The target is ribulose-phosphate 3-epimerase from flowering plants (Mesangiospermae).

Target sequence: MGVTPKIAPSMLSSDFANLASEAQRMLHFGADWLHMDIMDGHFVPNLTIGAPVIESLRKHTKGYLDCHLMVTNPLDYVEPLAKAGASGFTFHVETSKDNWEELIQRIKSHGMTPGVALKPGTPIEEVYPLVEAGNPVEMVLVMTVEPGFGGQKFMPEMMDKVSSLLCYA

Starting minibinder sequence: MYRVRVYADGDDFVVVEIDDRVVRLPGPRRVNPIHLRSGRPIPVAVDVDPRAGVVSFTLPRRR

The two are predicted to dock like this:
């Protein structure tokens, strides 16, 4: 009955010219999910990968593709990522204030699992409506570094958000 | 509580420890230990980058 933790390594540091073998290697070494960082160059300064890359990767793995959408317009990506074979679709609360109900419904209707992420500076209370909704998100991603690059220092105070959310729910 | 440690193992691996479970992944890289809870939204994926040192924290568990 309990919950089993999952391990989802980010593929951001991978050799994107050999992404299929990178993904297979991660799963072989014991990863549960593959965390795919999708950045549009506007929500964050970096531009990374999109649906064509996810589609190509899906042809080489049955693994869970945990897609993190660091994008200004997440609704536009729902159908392309579903068709590409994404498993999870995690959008940012900061870019979905006006349409998160529709966004969750669209993600689920296309067979993907919706999640919501928040930046370090975003109060955890902003996700409470999405967790309480009649049709809620199924995961919250609490970022402990600013989105957009690796190599950043872990912000342990972000764990207070995790505690607050678990008490709320 | 799950005890989670994430750290670099030389230049080639990142290690994720969750209690007795130990996974060594080609690295260095960010990893997301994810706490999923069936039946209600369980909102814990935590984005961890161990390149600055050993990261240690706990996650809730159910009996």
């Amino acid at each position: 009955m309990g919950v089993t933790p999952k391990i989802a390594p980010s593929m951001l540091s991978s050799d994107f010219a050999n992404l299929a073998s990178e993904a297979q290697r991660m799963l072989h070494f014991g990863a549960d999910w593959l965390h795919m960082d999708i950045m549009d160059g506007h929500f964050v300064p970096n531009l990374t990968i999109g649906a064509p890359v996810i589609e190509s990767l899906r042809k080489h793995t049955k693994g869970y593709l945990d897609c993190h959408l660091m994008v200004t317009n997440p609704l536009d990506y729902v159908e392309p990522l579903a068709k590409a074979g994404a498993s999870g679709f995690t959008f940012h609360v900061e870019t979905s204030k006006d349409n998160w109900e529709e966004l969750i419904q669209r993600i689920k209707s296309h067979g993907m699992t919706p999640g919501v992420a928040l930046k370090p500076g975003t109060p955890i209370e902003e996700v409470y409506p999405l967790v309480e909704a009649g049709n809620p998100v199924e995961m919250v991603l609490v970022m402990t570094v600013e989105p957009g690059f690796g190599g950043q220092k872990f912000m342990p105070e972000m764990m207070d958000k995790v505690s607050s959310l678990l008490c709320y729910a | 509580m799950y005890r989670v440690r994430v750290y670099a193992d030389g230049d080639d691996f990142v290690v994720v420890e969750i209690d007795d479970r130990v996974v060594r992944l080609p690295g260095p890289r960010r990893v997301n230990p994810i706490h999923l809870r069936s039946g209600r939204p369980i909102p814990v994926a935590v984005d961890v980058d161990p390149r600055a040192g050993v990261v240690s924290f706990t996650l809730p568990r159910r009996r």

All structures and rankings here come from computed predictions, and none reflects a measured affinity.

What does P43A/V55Q do to the starting binder? It ranks higher and becomes the running best. In the binder's fifth strand, Pro43 only grazes the target, whereas Ala43 rests on target Met139 and forms backbone hydrogen bonds with Val140. Alanine has the backbone NH that proline lacks, which plausibly helps the strands pair, though the two substitutions are not tested separately. Binder Gln55 lies against target Phe154 as valine did, while binder Arg30 loses its salt bridge to target Asp37.

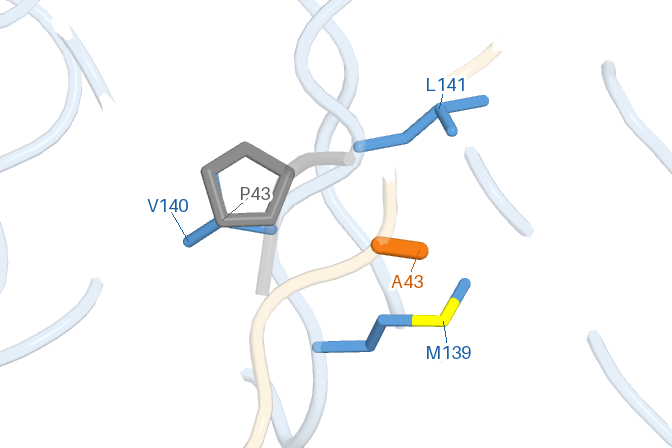
P43A is shown near target Met139, Val140 and Leu141, with the old side chain gray, the new one orange and target residues blue. Here and below, any dashes link polar atoms that lie close in one sampled model; the text goes by what most predictions agree on, which may be fewer bonds.

How does R21M/A43L compare with that design? It ranks lower and is dropped. Binder Arg21, in the third strand, makes a salt bridge with target Asp32, hydrogen-bonds to the backbone of Pro5 and Gly30, and touches Ile7. Methionine cannot supply those polar bonds and finds no steady contact. Binder Leu43 adds backbone pairing with target Glu138, but either substitution could be responsible for the decline.

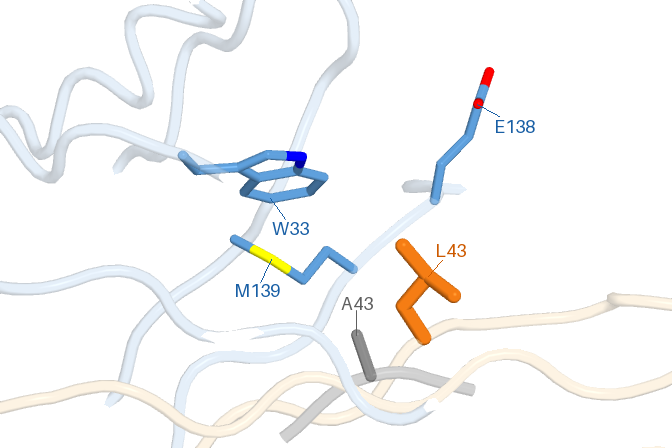
A43L is shown with target Trp33, Glu138 and Met139.

And A43L alone? This too ranks lower, so Ala43 stays. The binder's leucine reaches target Trp33 as well as Met139 and pairs with both Glu138 and Val140, and further contacts appear along the binder's fourth strand. These gains do not explain the result, but they show that more contacts need not mean a higher rank.

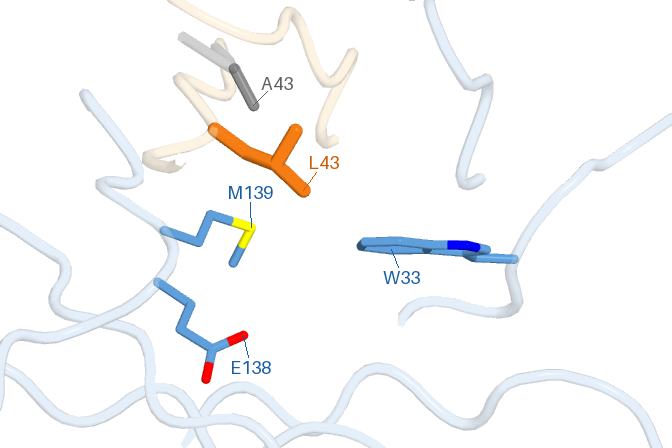
A43L, as a single substitution, appears beside target Trp33, Glu138 and Met139.

Where does P41L/A45D place? Higher, and both substitutions are carried forward. With a second proline gone from the binder's fifth strand, Leu41 pairs with the backbone of target Glu138 and Val140 and lies against Met139. Binder position 45 moves from target Leu141 and Val142 to Met143 and Thr144, where aspartate hydrogen-bonds to the threonine's side chain and backbone. The strand appears to slide into a longer pairing with a polar anchor at its end, though each substitution's share is unknown.

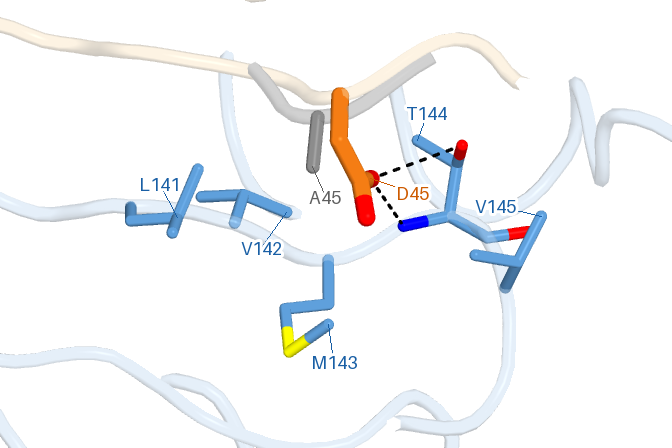
A45D is shown along the target stretch from Leu141 to Val145.

What happens with I34G/R62E? The variant ranks far lower, has no reliably predicted pose, and is discarded. In the running best, binder Ile34 pairs its backbone with target Lys6 and covers the side chains of Lys6 and Trp33, while binder Arg62, near the chain's end, touches target Gly2. Glycine removes that packing and favors strands much less than isoleucine, a likely cause, although the charge reversal at 62 may contribute.

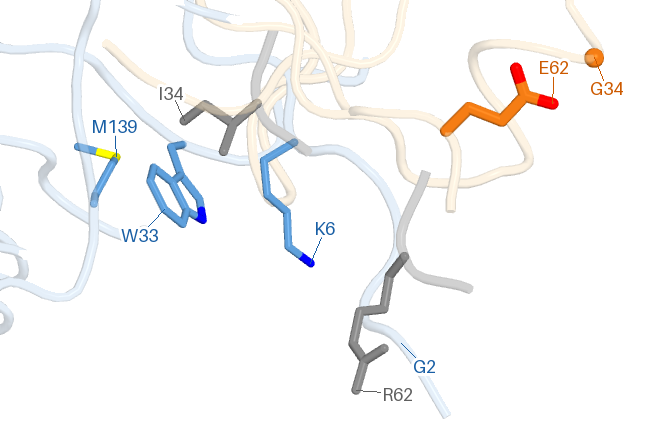
I34G/R62E is laid onto the earlier pose, with target Gly2, Lys6, Trp33 and Met139.

How does I34L/R37K fare? It ranks lower and is not kept. Binder Leu34 only brushes target Ala8. Binder position 37 leaves target Leu166 and, as lysine, takes over the backbone pairing with Lys6 and the packing on Trp33 that Ile34 provided. Two chemically mild substitutions thus shift the fourth strand, perhaps because isoleucine, branched next to the backbone, holds it in place better than leucine.

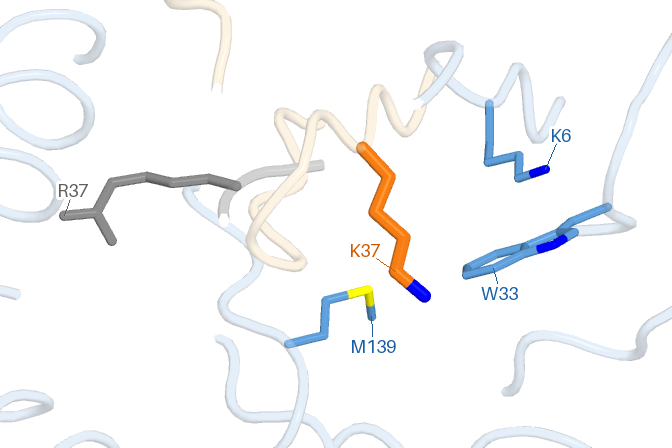
R37K is shown with target Lys6, Trp33 and Met139.

What is the effect of V16M/A43Y? The design ranks far lower, leaving the running best unchanged. Binder Met16 touches target Ile7 just as valine does. Binder Tyr43 keeps alanine's backbone pairing with target Val140 and Val142 and adds a hydrogen bond to Asp66, but binder Asp45 loses hydrogen bonds to target Thr144. Together with the leucine result, this suggests that bulk at 43 is unwelcome, although Met16 cannot be cleared.

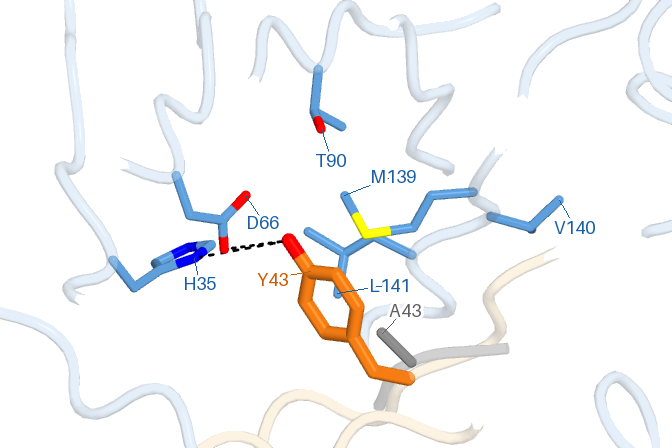
A43Y is shown among target His35, Asp66, Thr90, Met139, Val140 and Leu141.

How does R29S/R30V, in the loop before the binder's fourth strand, compare? It ranks lower, and both arginines stay. Binder Arg30 pairs with the backbone of target Ser10 and rests against it, while Val30 only skims Ala8 and Pro9. Binder position 29 makes little contact as either residue. Hydrogen bonds from binder Asp45 to target Thr144 disappear again, so shortening these side chains may unsettle more than the loop.

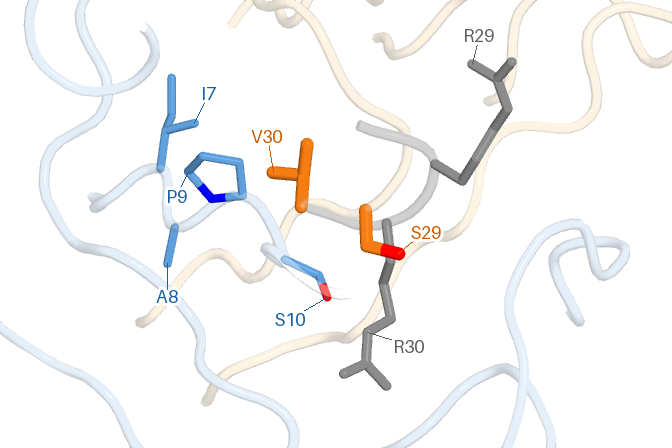
R29S/R30V is shown beside target Ile7, Ala8, Pro9 and Ser10.

What comes of L41T/Q55F? A far lower rank, so neither substitution is retained. Binder Thr41 keeps leucine's contacts with target Glu138, Met139 and Val140, and binder Phe55 settles against target Phe154, which glutamine hardly reaches in the running best. The local contacts do not account for so large a drop. One possible contributor lies elsewhere, as binder Asp45 again loses hydrogen bonds to target Thr144.

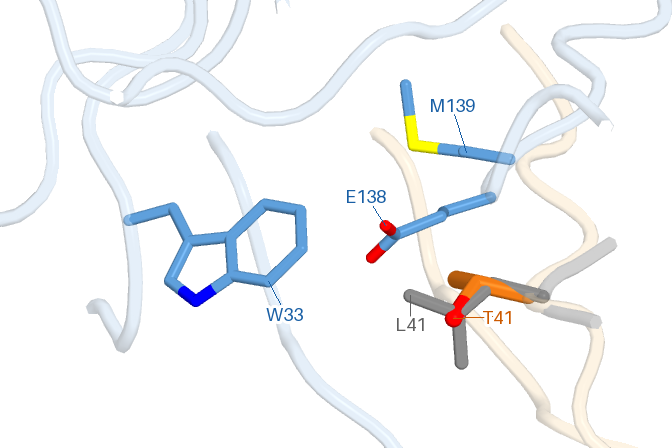
L41T is shown with target Trp33, Glu138 and Met139.

Where does R30S/L41T land? Below the running best, which stands. Binder Ser30 gives up arginine's backbone pairing and packing with target Ser10. Binder Thr41 still pairs with target Val140, but this time loses Glu138 and Met139. Both designs with Thr41 rank lower, as do both without Arg30, which suggests that the longer side chains suit these sites, though none of these substitutions is isolated.

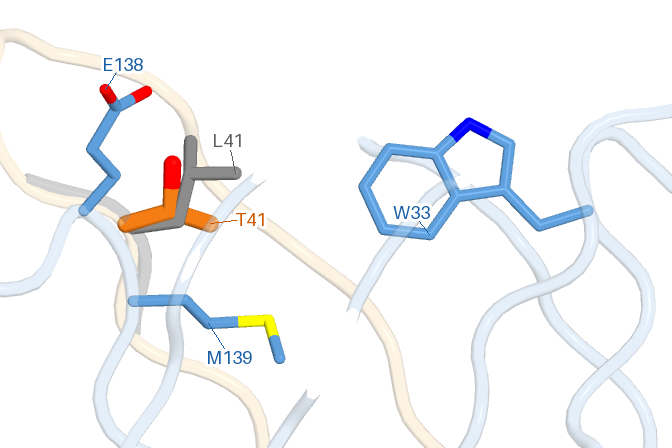
L41T, here accompanied by R30S, appears near target Trp33, Glu138 and Met139.

What does P33I do on its own? It ranks higher and becomes the new running best. Binder Ile33, in the fourth strand, only grazes target Pro5, Lys6 and Ile7, so direct packing explains little. Instead, binder Arg29 gains contact with target Pro9 and a hydrogen bond to the Ser10 backbone, and binder Tyr2 reaches target Thr4. Replacing proline with a strand-favoring residue probably helps position the neighboring parts of the binder.

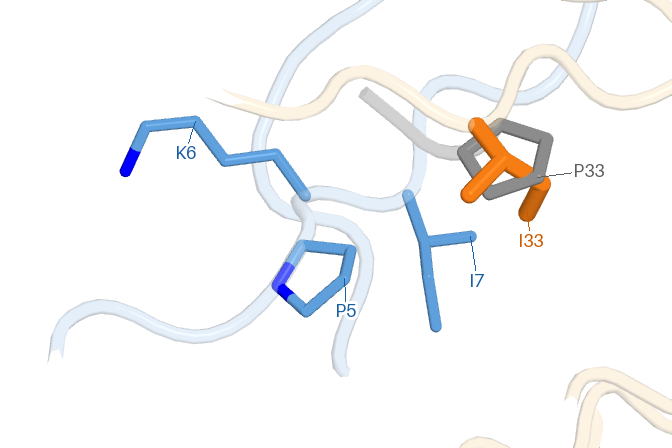
P33I is shown with target Pro5, Lys6 and Ile7.

How does I33W/R37Y rank? Lower, so the running best keeps Ile33 and Arg37. Binder Trp33 sits at a different site, pairing with target Ser10 and touching Val145 and Gly150. Binder position 37 leaves target Leu166 for Lys6, Trp33 and Met139, and binder Arg29 loses target Pro9. As with I34L/R37K, the fourth strand is displaced, and the new aromatic contacts apparently do not compensate.

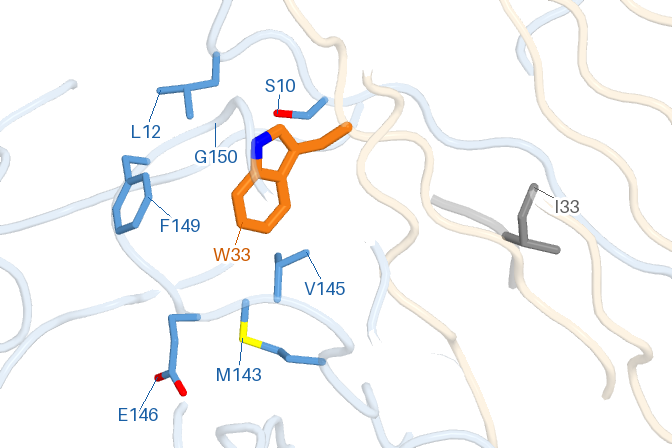
I33W is shown with target residues including Ser10, Val145, Phe149 and Gly150.

What about Y2S/P26W? This pair ranks lower and is set aside. Binder Tyr2 lies on target Thr4 and Pro5 and hydrogen-bonds to the Val3 backbone, while the small serine scarcely reaches Pro5. Binder Pro26 nestles against Arg25, Met26 and Phe29 on a target helix, but tryptophan keeps only Arg25, adding a backbone hydrogen bond there. Both sites lose packing, so either could be responsible.

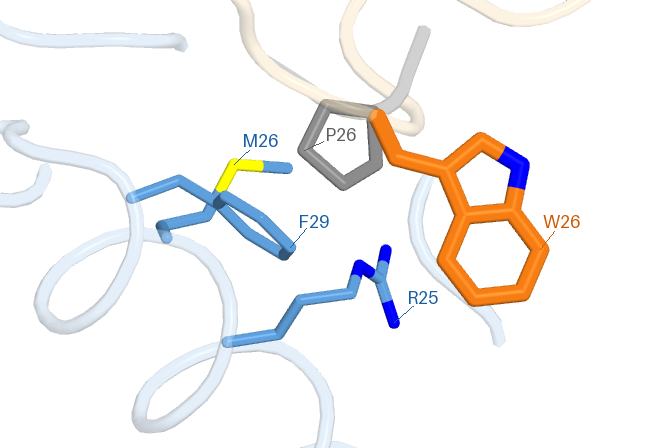
P26W is shown against target Arg25, Met26 and Phe29.

How does N32D/D49N compare? It ranks about level, and the running best is unchanged. Binder Asp32 keeps the backbone pairing with target Ala8 and gains a hydrogen bond to His35, but brings a negative charge close to Asp66. Binder Asn49, in a loop, gains a hydrogen bond to the backbone of target Gly151. The new bonds and the repulsion may cancel, or all may matter little.

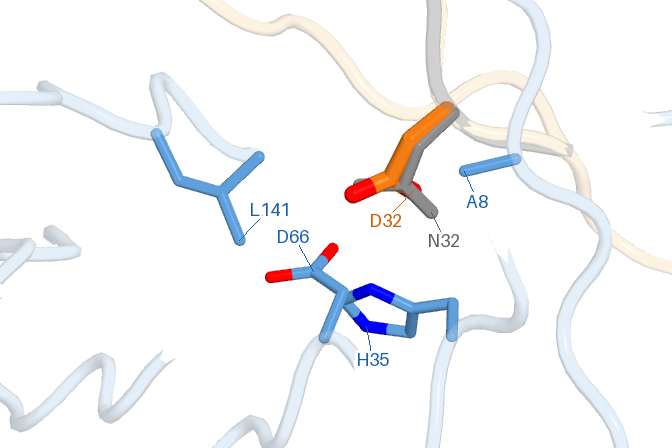
N32D is shown with target Ala8, His35, Asp66 and Leu141.

What happens with R40L/D49N? The design ranks higher, and both substitutions enter the running best. Binder Arg40 touches only target Val131, whereas Leu40 fits among Val131, Glu138, Met139, Val140 and Leu165, a largely hydrophobic patch better suited to leucine than to a charged group. Binder Asn49 again bonds to target Gly151. Since it brings no net gain in the previous round, Leu40 is the likelier contributor, though it is not tested alone.

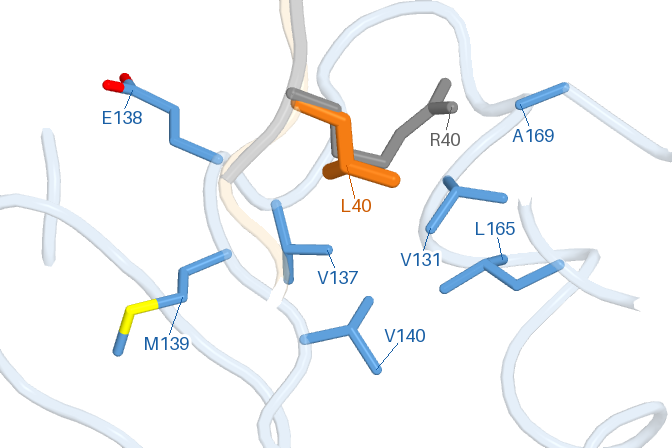
R40L is shown among target residues including Val131, Met139, Val140 and Leu165.

Where does I33L/L41Y place? It ranks lower and goes no further. Binder Leu33, like isoleucine, makes only glancing contact. Binder Tyr41 preserves the backbone pairing and extends its packing from target Met139 to Lys6 and Trp33. The contacts offer no clear explanation, though leucine may support the strand less well, or tyrosine may crowd a surface that binder Ile34 already uses.

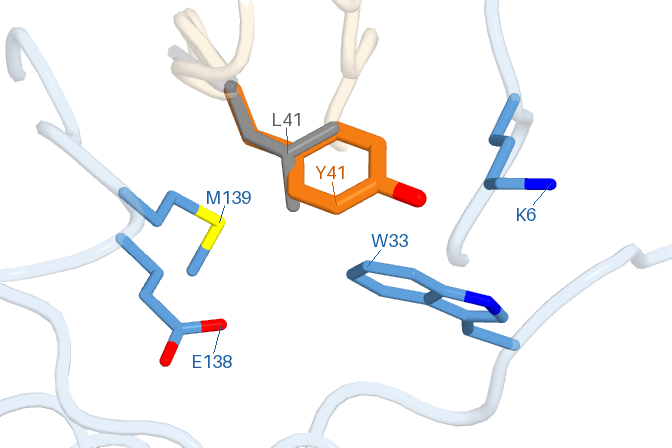
L41Y is shown with target Lys6, Trp33, Glu138 and Met139.

How does R24W/V31M fare? Lower again, with no change to the running best. Binder position 24 hardly meets target Phe29 as either arginine or tryptophan, and binder Met31 rests on target Pro9 as valine does. Nearby, binder Arg30 loses a hydrogen bond to target Ser10. The larger hydrophobic side chains find no new partners, and the cause of the decline is uncertain.

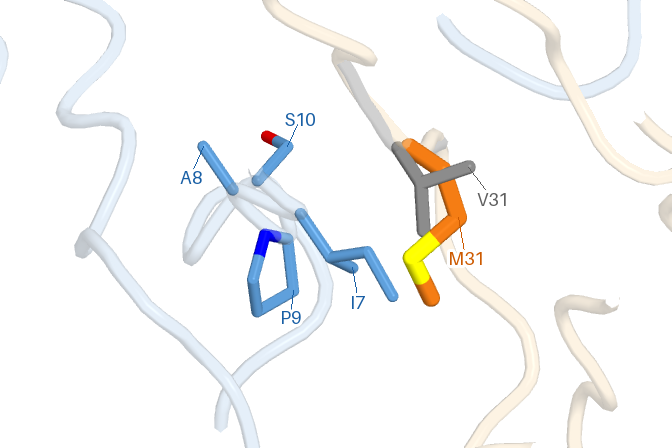
V31M is shown beside target Ile7, Ala8, Pro9 and Ser10.

What is the effect of L40F? It ranks lower, so Leu40 stays. The binder's phenylalanine keeps target Val131, Glu138, Val140 and Leu165 and reaches Ala169, but loses Met139. Binder Leu59 also loses target Pro5. Because this is a single substitution, it suggests that shape matters here as well as hydrophobicity, with branched leucine fitting better than a flat ring.

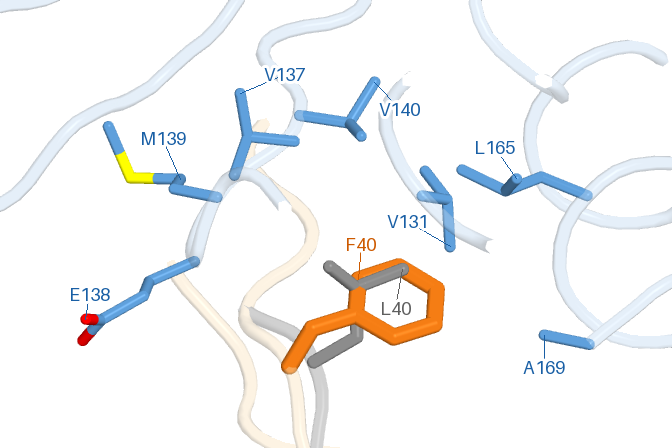
L40F is shown among target residues including Val131, Met139, Leu165 and Ala169.

The best design overall carries P33I/R40L/P41L/P43A/D45 in place of Ala45, together with D49N/V55Q, and ranks far higher than the start, with a confidently predicted interface.

Final binder sequence: MYRVRVYADGDDFVVVEIDDRVVRLPGPRRVNIIHLRSGLLIAVDVDVNPRAGVQSFTLPRRR

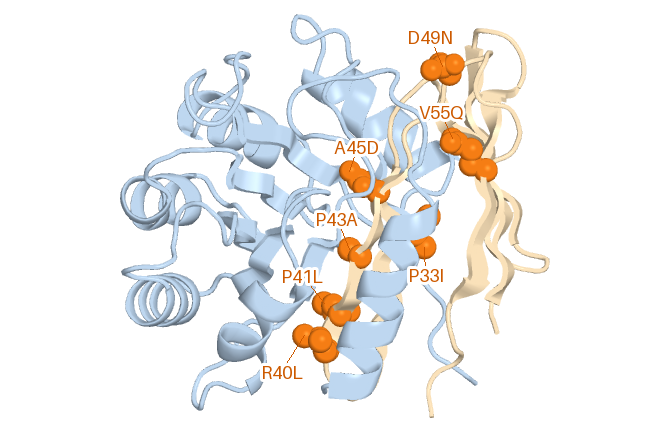
The whole final complex is shown with the target pale blue, the binder pale orange and the side chains that differ from the start as orange spheres.

For this target, the predictions favor a binder that pairs its backbone with two stretches, Lys6 to Ser10 and Glu138 to Thr144. Binder Arg30, neutral Asn32 and Ile34 hold the first, supported by strand-favoring Ile33. Along the second, the favored pattern is leucine at 40 for the patch around target Val131 and Leu165, leucine at 41 against Met139, small alanine at 43, and aspartate at 45 to hydrogen-bond with Thr144. Around these strands, the top-ranked model keeps binder Arg21 by target Asp32, binder Arg29 and Arg30 by target Glu22 and Asp37, binder Tyr2 on target Pro5, and compact binder Pro26 against the target helix.

The predictions disfavor proline at binder position 33, and probably at 41 and 43, along with bulk at 43 and phenylalanine at 40. Designs that replace Ile34, displace the fourth strand or weaken the bonds to target Thr144 also rank lower, even when they gain contacts elsewhere.